Substitutions in a minibinder designed against a RelE/ParE family toxin

The target is a type II toxin-antitoxin system RelE/ParE family toxin from Raoultibacter.

Target sequence: MIFLAVRLTMLDYVIGPAMRKDLKKIKSKDLAQIISAAIDSIREDPSCGTAKVGDLAGLVVYRFSHKGVSYRLGYYYSSERSAIVFSLFDTREDFYSRAKRVYDPKTLDASGSSVS

Starting minibinder: MEKEERLKELRNILYELHIKIRKIFRQFAREYPDLFEDPEEEENFLQLKYEKEPDDPEFKRLKKELKFLIKIYKELKKEKEKLIKELEEEQ

Backbone model:
Amino acid sequence: MIFLAVRLTMLDYVIGPAMRKDLKKIKSKDLAQIISAAIDSIREDPSCGTAKVGDLAGLVVYRFSHKGVSYRLGYYYSSERSAIVFSLFDTREDFYSRAKRVYDPKTLDASGSSVS
Amino acid sequence: MEKEERLKELRNILYELHIKIRKIFRQFAREYPDLFEDPEEEENFLQLKYEKEPDDPEFKRLKKELKFLIKIYKELKKEKEKLIKELEEEQ
């Protein structure tokens, strides 16, 4: 509604390396379509996910369920790249332990811009 | 280059404006749902053309802020598009 009248464009994005590997594992067309729709929803309004705090501050997590499985899609806004970075996709069970490894302080420059 | 640095700056500012505009619009939809029952009323609201404005200081404050942010967003989007064209022509 508002983006049609004011012509807000969908925000720019990149797919991070861990996310690329996660996406290559997806065999289900239905699941792939749901992930694509989630990415579009996030690009329209990044506040649709839940901003994390503590060890994962700066990460935003979008949640959905499909055929009884709970999934998590991680992203953040990078002012350096001027884009949303989709960083990780996994089931609820594995997501947060993997997120802590992807957010290695030595290799990750924490973005000053949080989506929430 | 100065143009490339400005383009990066514009993208980041437009991101922030996008978030603020969405937040204010959600607040309008939450607090004044009657304005969004008819698509024509929504379009009139977005163009700030409506016959009945609530006599409500909060509504007037939000409308003023939204109008300002949308104006700035449109101006900066035009500048971004111009810079992209200029950078393409300088190749």

Every structure and every verdict on binding given here is computed, and none has been measured.

The first variant changes histidine 18 to glutamine, and it ranks far lower than the starting design. In the binder's first helix, His18 lies against the target's Leu8, Leu11 and Glu44 and hydrogen bonds to the Glu44 backbone. With glutamine, the model cannot place the binder reliably. Glutamine can also donate a hydrogen bond, so the missing feature may be the flat, rigid ring beside the two leucines.

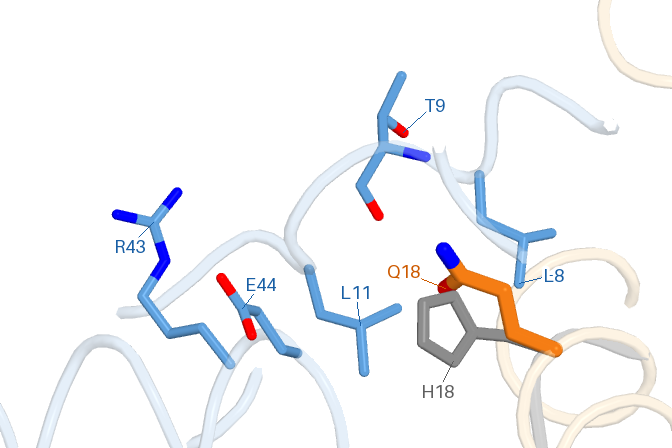
Histidine 18 (gray) to glutamine (orange), overlaid on the parent pose, with target residues including Leu8, Leu11 and Glu44 in blue. These views use one predicted model apiece and draw its polar contacts as dashes; the text follows the consensus of the predictions, so the two can differ.

Changing tyrosine 15 to isoleucine makes predicted binding much weaker. Tyr15, one turn earlier in the same helix, rests against the target's Leu11 and Tyr77, whereas the variant has no dependable bound position. Isoleucine is hydrophobic but short and branched near the backbone, and it probably cannot cover the surface that the aromatic ring does.

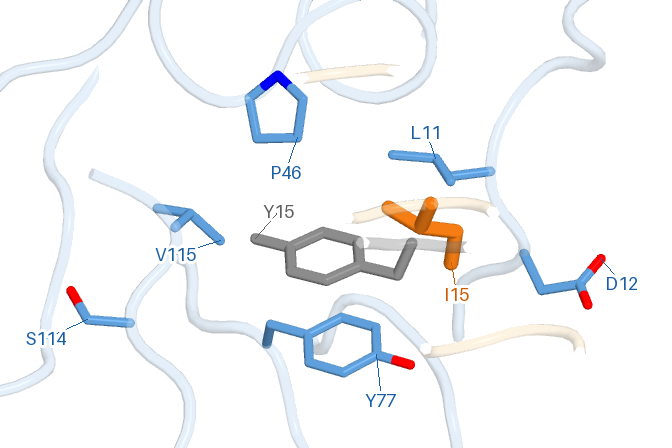
Tyrosine 15 to isoleucine, overlaid on the parent pose, near the target's Leu11, Pro46 and Tyr77.

With arginine 11 to asparagine and histidine 18 to glutamine together, the binder is far less likely to bind, by the model. Its Arg11 forms a salt bridge with the target's Asp12 and touches Ser82, and a short, neutral asparagine cannot supply that charge pair. No trustworthy complex emerges, but Gln18 alone has the same effect, so the cost of losing Arg11 is unknown.

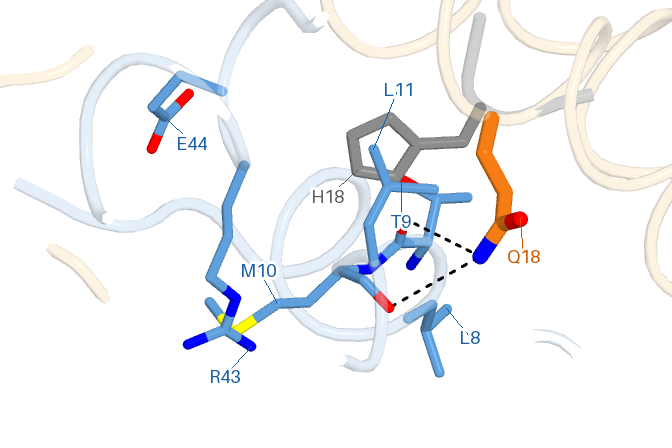
Histidine 18 to glutamine, with the target's Leu8, Leu11 and Glu44.

The next variant combines isoleucine 19 to valine with asparagine 44 to leucine, and the modelled interface improves greatly. The binder's Val19 keeps the contact that isoleucine makes with the target's Pro46. In the binder's loop, Asn44 has no consistent partner, whereas Leu44 meets the target's Leu8 and forms a hydrogen bond between main chains with Val6. The binder also repositions, its Asn12, Arg26 and Glu43 gaining contacts with the target's Ser82, Ser47 and Arg7, respectively. A hydrophobic side chain plausibly anchors the loop, although the two substitutions are not tested separately. This variant becomes the parent sequence.

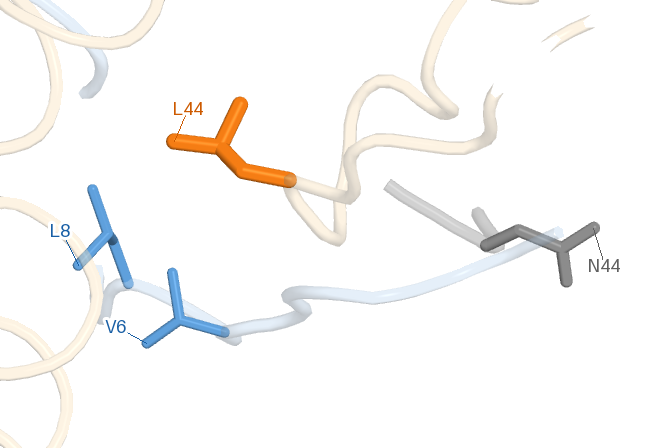
Asparagine 44 to leucine, with the old binder overlaid on the new pose beside the target's Val6 and Leu8.

Returning leucine 44 to asparagine while changing lysine 77 to leucine gives a lower rank. The binder's position 44 disengages again, its Phe45 leaves the target's Ala5, and its Leu46 loses backbone bonds to Phe3 and Leu4. In the binder's second helix, Leu77 only touches the target's Thr9, where lysine makes a hydrogen bond. The result fits an anchoring role for Leu44, though either substitution may contribute.

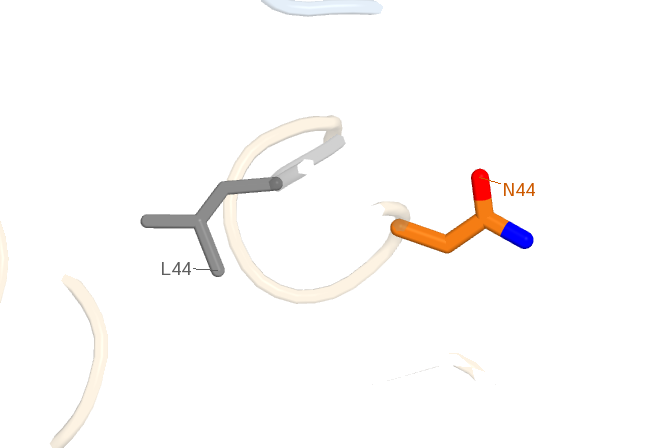
Leucine 44 to asparagine, with the old binder overlaid on the new pose and no target residue close enough to draw.

Predicted binding is much weaker when phenylalanine 59 changes to glycine. Phe59, in the binder's second helix, contacts the target's Phe3, and without it the model settles on no convincing complex. Glycine removes the aromatic contact and tends to destabilize helices, so the damage could lie at the interface or in the binder's fold.

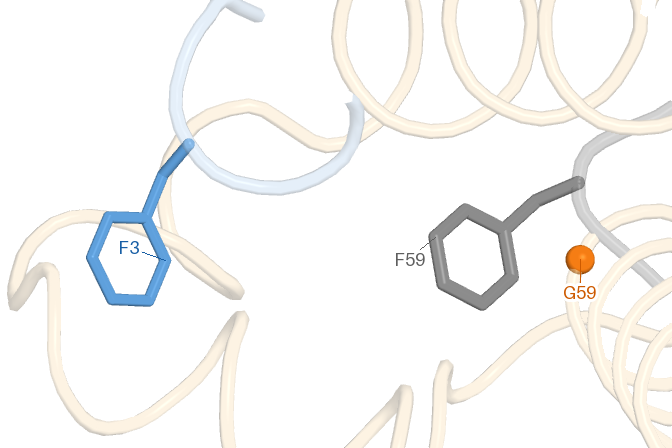
Phenylalanine 59 to glycine, beside the target's Phe3.

A variant carrying phenylalanine 59 to leucine and tyrosine 73 to histidine ranks far below the parent sequence. The binder's Leu59 no longer holds the target's Phe3. Its Tyr73, further along the second helix, covers the target's Val6 and Leu8 and hydrogen bonds to the Thr9 backbone, while the smaller histidine keeps only Leu8. The binder's Leu44 also loses its contacts. Both new side chains may lack reach, but their effects cannot be separated.

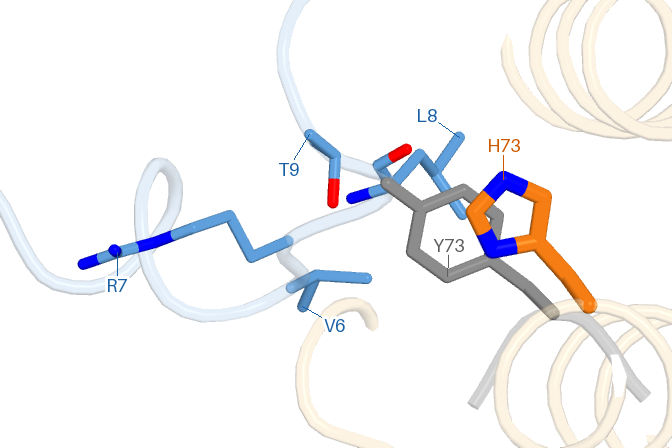
Tyrosine 73 to histidine, with the target's Val6, Arg7, Leu8 and Thr9.

On changing tyrosine 50 to methionine, the modelled interface improves. Tyr50, in the binder's strand, makes no lasting contact, whereas Met50 lies against the target's Ile2 and pairs with its backbone. Either residue has the atoms for that backbone bond, so the flexible methionine presumably lets the strands approach more closely. The binder's Leu44 now bonds to the backbone of the target's Leu8. The gain comes despite a lost salt bridge between binder Lys8 and target Glu80, and a like-charge approach of binder Glu43 to target Glu44. Met50 joins Val19 and Leu44 in the parent sequence.

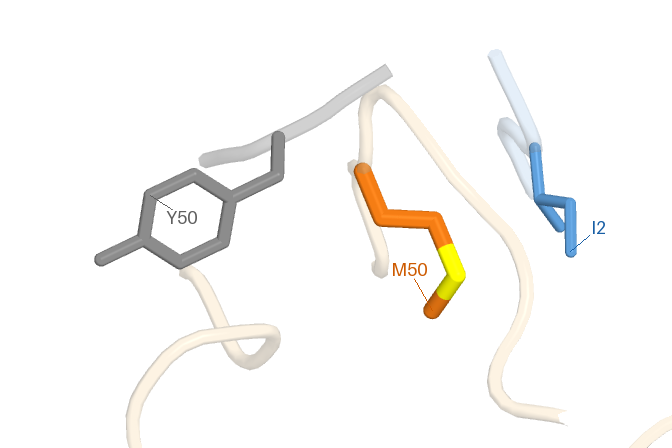
Tyrosine 50 to methionine, with the old binder overlaid on the new pose beside the target's Ile2.

The substitution of glutamate 42 to tyrosine leaves the binder much less likely to bind, by the model. From the binder's loop, Glu42 forms a salt bridge with the target's Arg7, while the neutral tyrosine finds no regular partner. Binder Lys8 regains its salt bridge to target Glu80 without rescuing the variant, which suggests that the charge pair at the loop matters more.

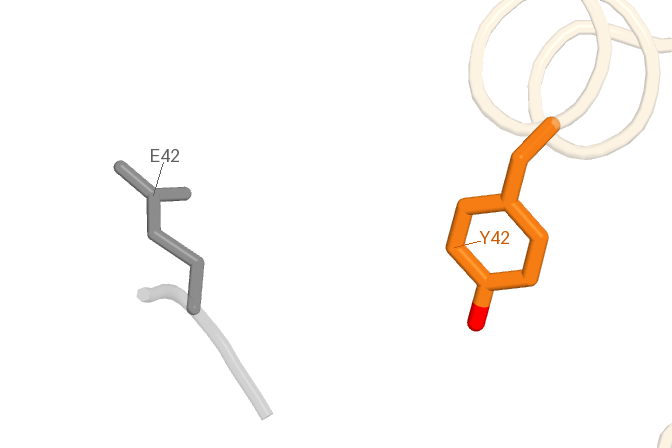
Glutamate 42 to tyrosine, with the old binder overlaid on the new pose and no target residue within drawing range.

Changing isoleucine 70 to glutamate weakens predicted binding. Ile70, in the binder's second helix, sits against the target's Val6, and glutamate touches both Val6 and Leu4. The added contact puts a carboxylate among hydrophobic side chains, where shedding water is likely to be costly. The salt bridge from binder Glu42 to target Arg7 also disappears.

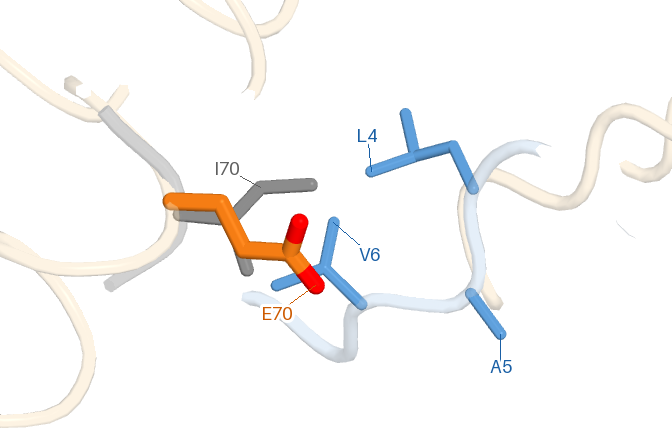
Isoleucine 70 to glutamate, with the target's Leu4, Ala5 and Val6.

When phenylalanine 59 to leucine is paired with tyrosine 73 to phenylalanine, the modelled interface deteriorates sharply, and the binder's placement becomes uncertain. Phenylalanine keeps the ring that faces the target's Val6 and Leu8 but lacks the hydroxyl, the likely donor to the Thr9 backbone. The binder's Phe59 has no persistent target contact in this parent sequence, yet it may support the fold, so the loss cannot be assigned to the hydroxyl alone.

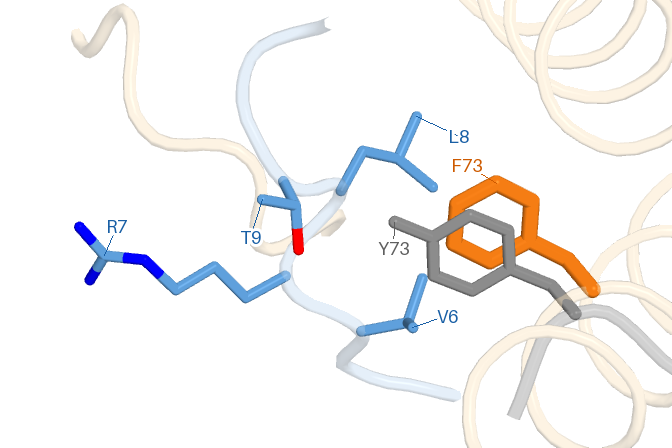
Tyrosine 73 to phenylalanine, with the target's Val6, Arg7, Leu8 and Thr9.

Leucine 48 to methionine ranks far lower. In the binder's strand, Leu48 meets the target's Leu4 through both its side chain and a backbone hydrogen bond. Met48 keeps neither, the binder moves, and its Glu42 parts from the target's Arg7. Although both residues are hydrophobic, the branched shape of leucine seems to be what keeps the strand seated here.

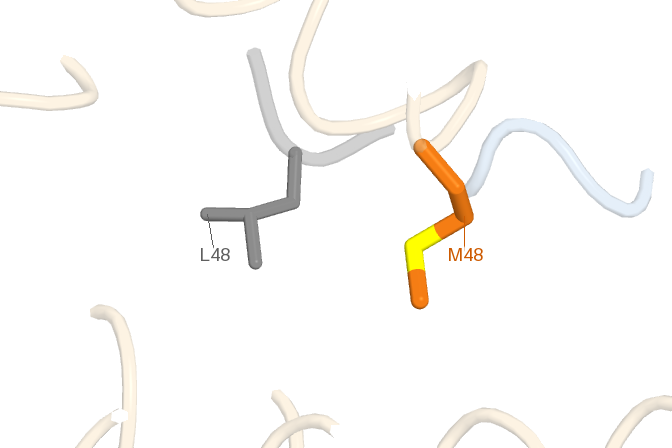
Leucine 48 to methionine, with the old binder overlaid on the new pose and no target residue near enough to show.

With histidine 18 changed to arginine, predicted binding is weaker. Arginine keeps the contacts with the target's Leu8 and Leu11 and the bond to the Glu44 backbone, and it adds a bond to the Thr9 backbone. These contacts do not explain the decline. Possible causes are a charge beside the leucines or a disturbance of the binder's strand, whose Gln47 and Lys49 leave the target's Phe3.

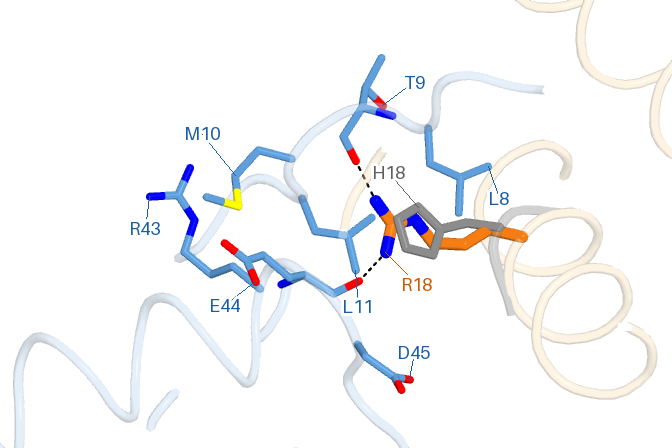
Histidine 18 to arginine, with the target's Leu8, Thr9, Leu11 and Glu44.

A variant with tyrosine 15 to lysine and histidine 18 to serine is far less likely to bind, by the model. In the parent sequence, these two binder rings share the target's Leu11, and Tyr15 also reaches Pro46 and Tyr77. No credible docking remains once they are replaced. Lysine brings charge to a largely nonpolar patch and serine probably leaves a gap, but their separate costs are unknown.

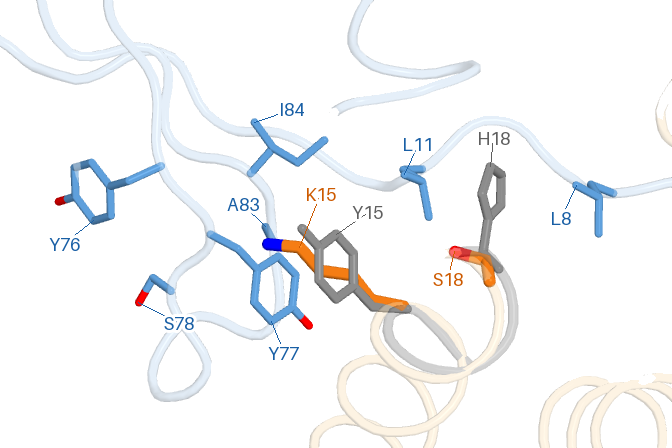
Tyrosine 15 to lysine and histidine 18 to serine, overlaid on the parent pose, near the target's Leu8, Leu11 and Tyr77.

Tyrosine 15 to methionine ranks lower than the parent sequence. Methionine still reaches the target's Leu11 and Tyr77 but loses Pro46. A long nonpolar chain appears to stand in for part of the ring, which isoleucine fails to do in the starting design.

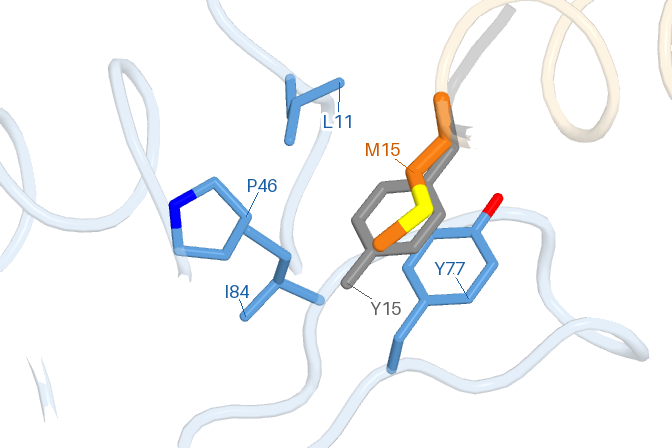
Tyrosine 15 to methionine, with the target's Leu11, Pro46, Tyr77 and Ile84.

Changing leucine 44 to methionine leaves predicted binding essentially unchanged. Both binder residues bond to the backbone of the target's Leu8 and nestle against Leu8, Thr9, Met10 and Glu44. This loop site seems less particular about shape than the binder's position 48. The parent sequence keeps leucine.

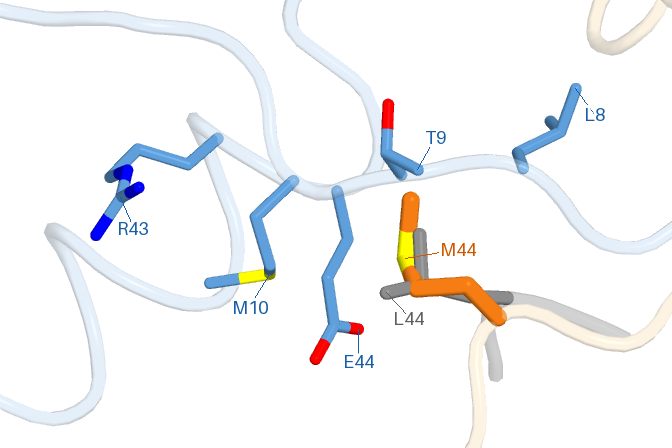
Leucine 44 to methionine, with the target's Leu8, Thr9, Met10 and Glu44.

The modelled interface deteriorates severely with tyrosine 15 to glutamate, and the model cannot say with assurance where the binder sits. A carboxylate would replace the ring against the target's Leu11, Pro46 and Tyr77. Since methionine is less damaging, the charge probably adds a penalty beyond the loss of the ring.

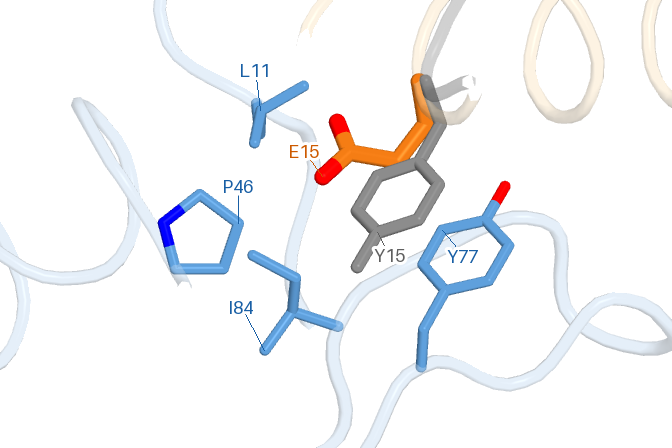
Tyrosine 15 to glutamate, overlaid on the parent pose, with the target's Leu11, Pro46, Tyr77 and Ile84.

Histidine 18 to tyrosine, together with methionine 50 to tryptophan, makes predicted binding far weaker and yields no well-defined complex. Both substitutions add bulk to the binder, one beside the target's Leu8, Leu11 and Glu44 and the other beside Ile2. Crowding at either site is plausible, but neither is isolated.

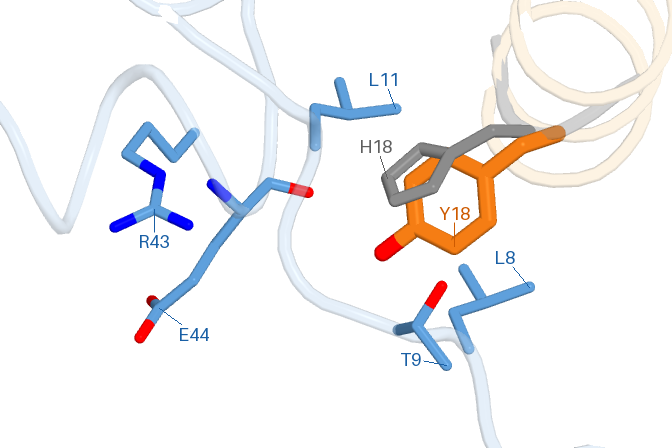
Histidine 18 to tyrosine, overlaid on the parent pose, near the target's Leu8, Leu11 and Glu44.

The best design overall carries isoleucine 19 to valine, asparagine 44 to leucine and tyrosine 50 to methionine. It ranks far higher than the starting design, and its interface is predicted with confidence.

Final minibinder: MEKEERLKELRNILYELHVKIRKIFRQFAREYPDLFEDPEEEELFLQLKMEKEPDDPEFKRLKKELKFLIKIYKELKKEKEKLIKELEEEQ

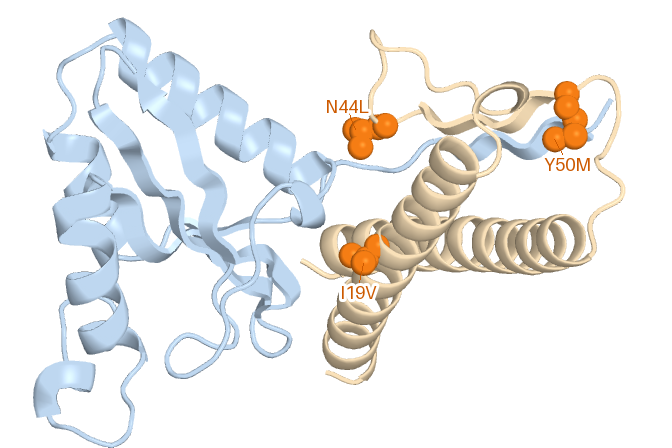
The final complex, with the target in pale blue, the binder in pale orange and the side chains that differ from the start as orange spheres.

The predictions favor a binder that pairs with the target's N-terminal strand and flanks it with helices. Binder residues 44, 46, 48 and 50 form backbone bonds with the target's Leu8, Val6, Leu4 and Ile2, respectively, and each adds a hydrophobic side chain. Leucine or methionine suits position 44, leucine suits 48, and methionine is preferred to tyrosine at 50. An acidic residue at binder position 42 complements the target's Arg7.

In the binder's first helix, the model favors tyrosine at 15 over the target's Leu11, Pro46 and Tyr77, and histidine at 18 between the target's leucines and its Glu44 backbone. The binder's Arg11 and Arg26 pair with the target's Asp12 and Asp45, although neither is tested alone. The second helix does best with hydrophobic Ile70 against the target's Val6 and with Phe59 retained. The binder's Tyr73 is also worth keeping, though it is only ever changed together with Phe59.

The predictions argue against charge at binder positions 15 and 70, replacement of the rings at 15, 18 and 59, and loss of the salt bridge at 42. They also show that a seemingly conservative exchange can be costly, as at position 48, and that an added contact need not bring a higher rank.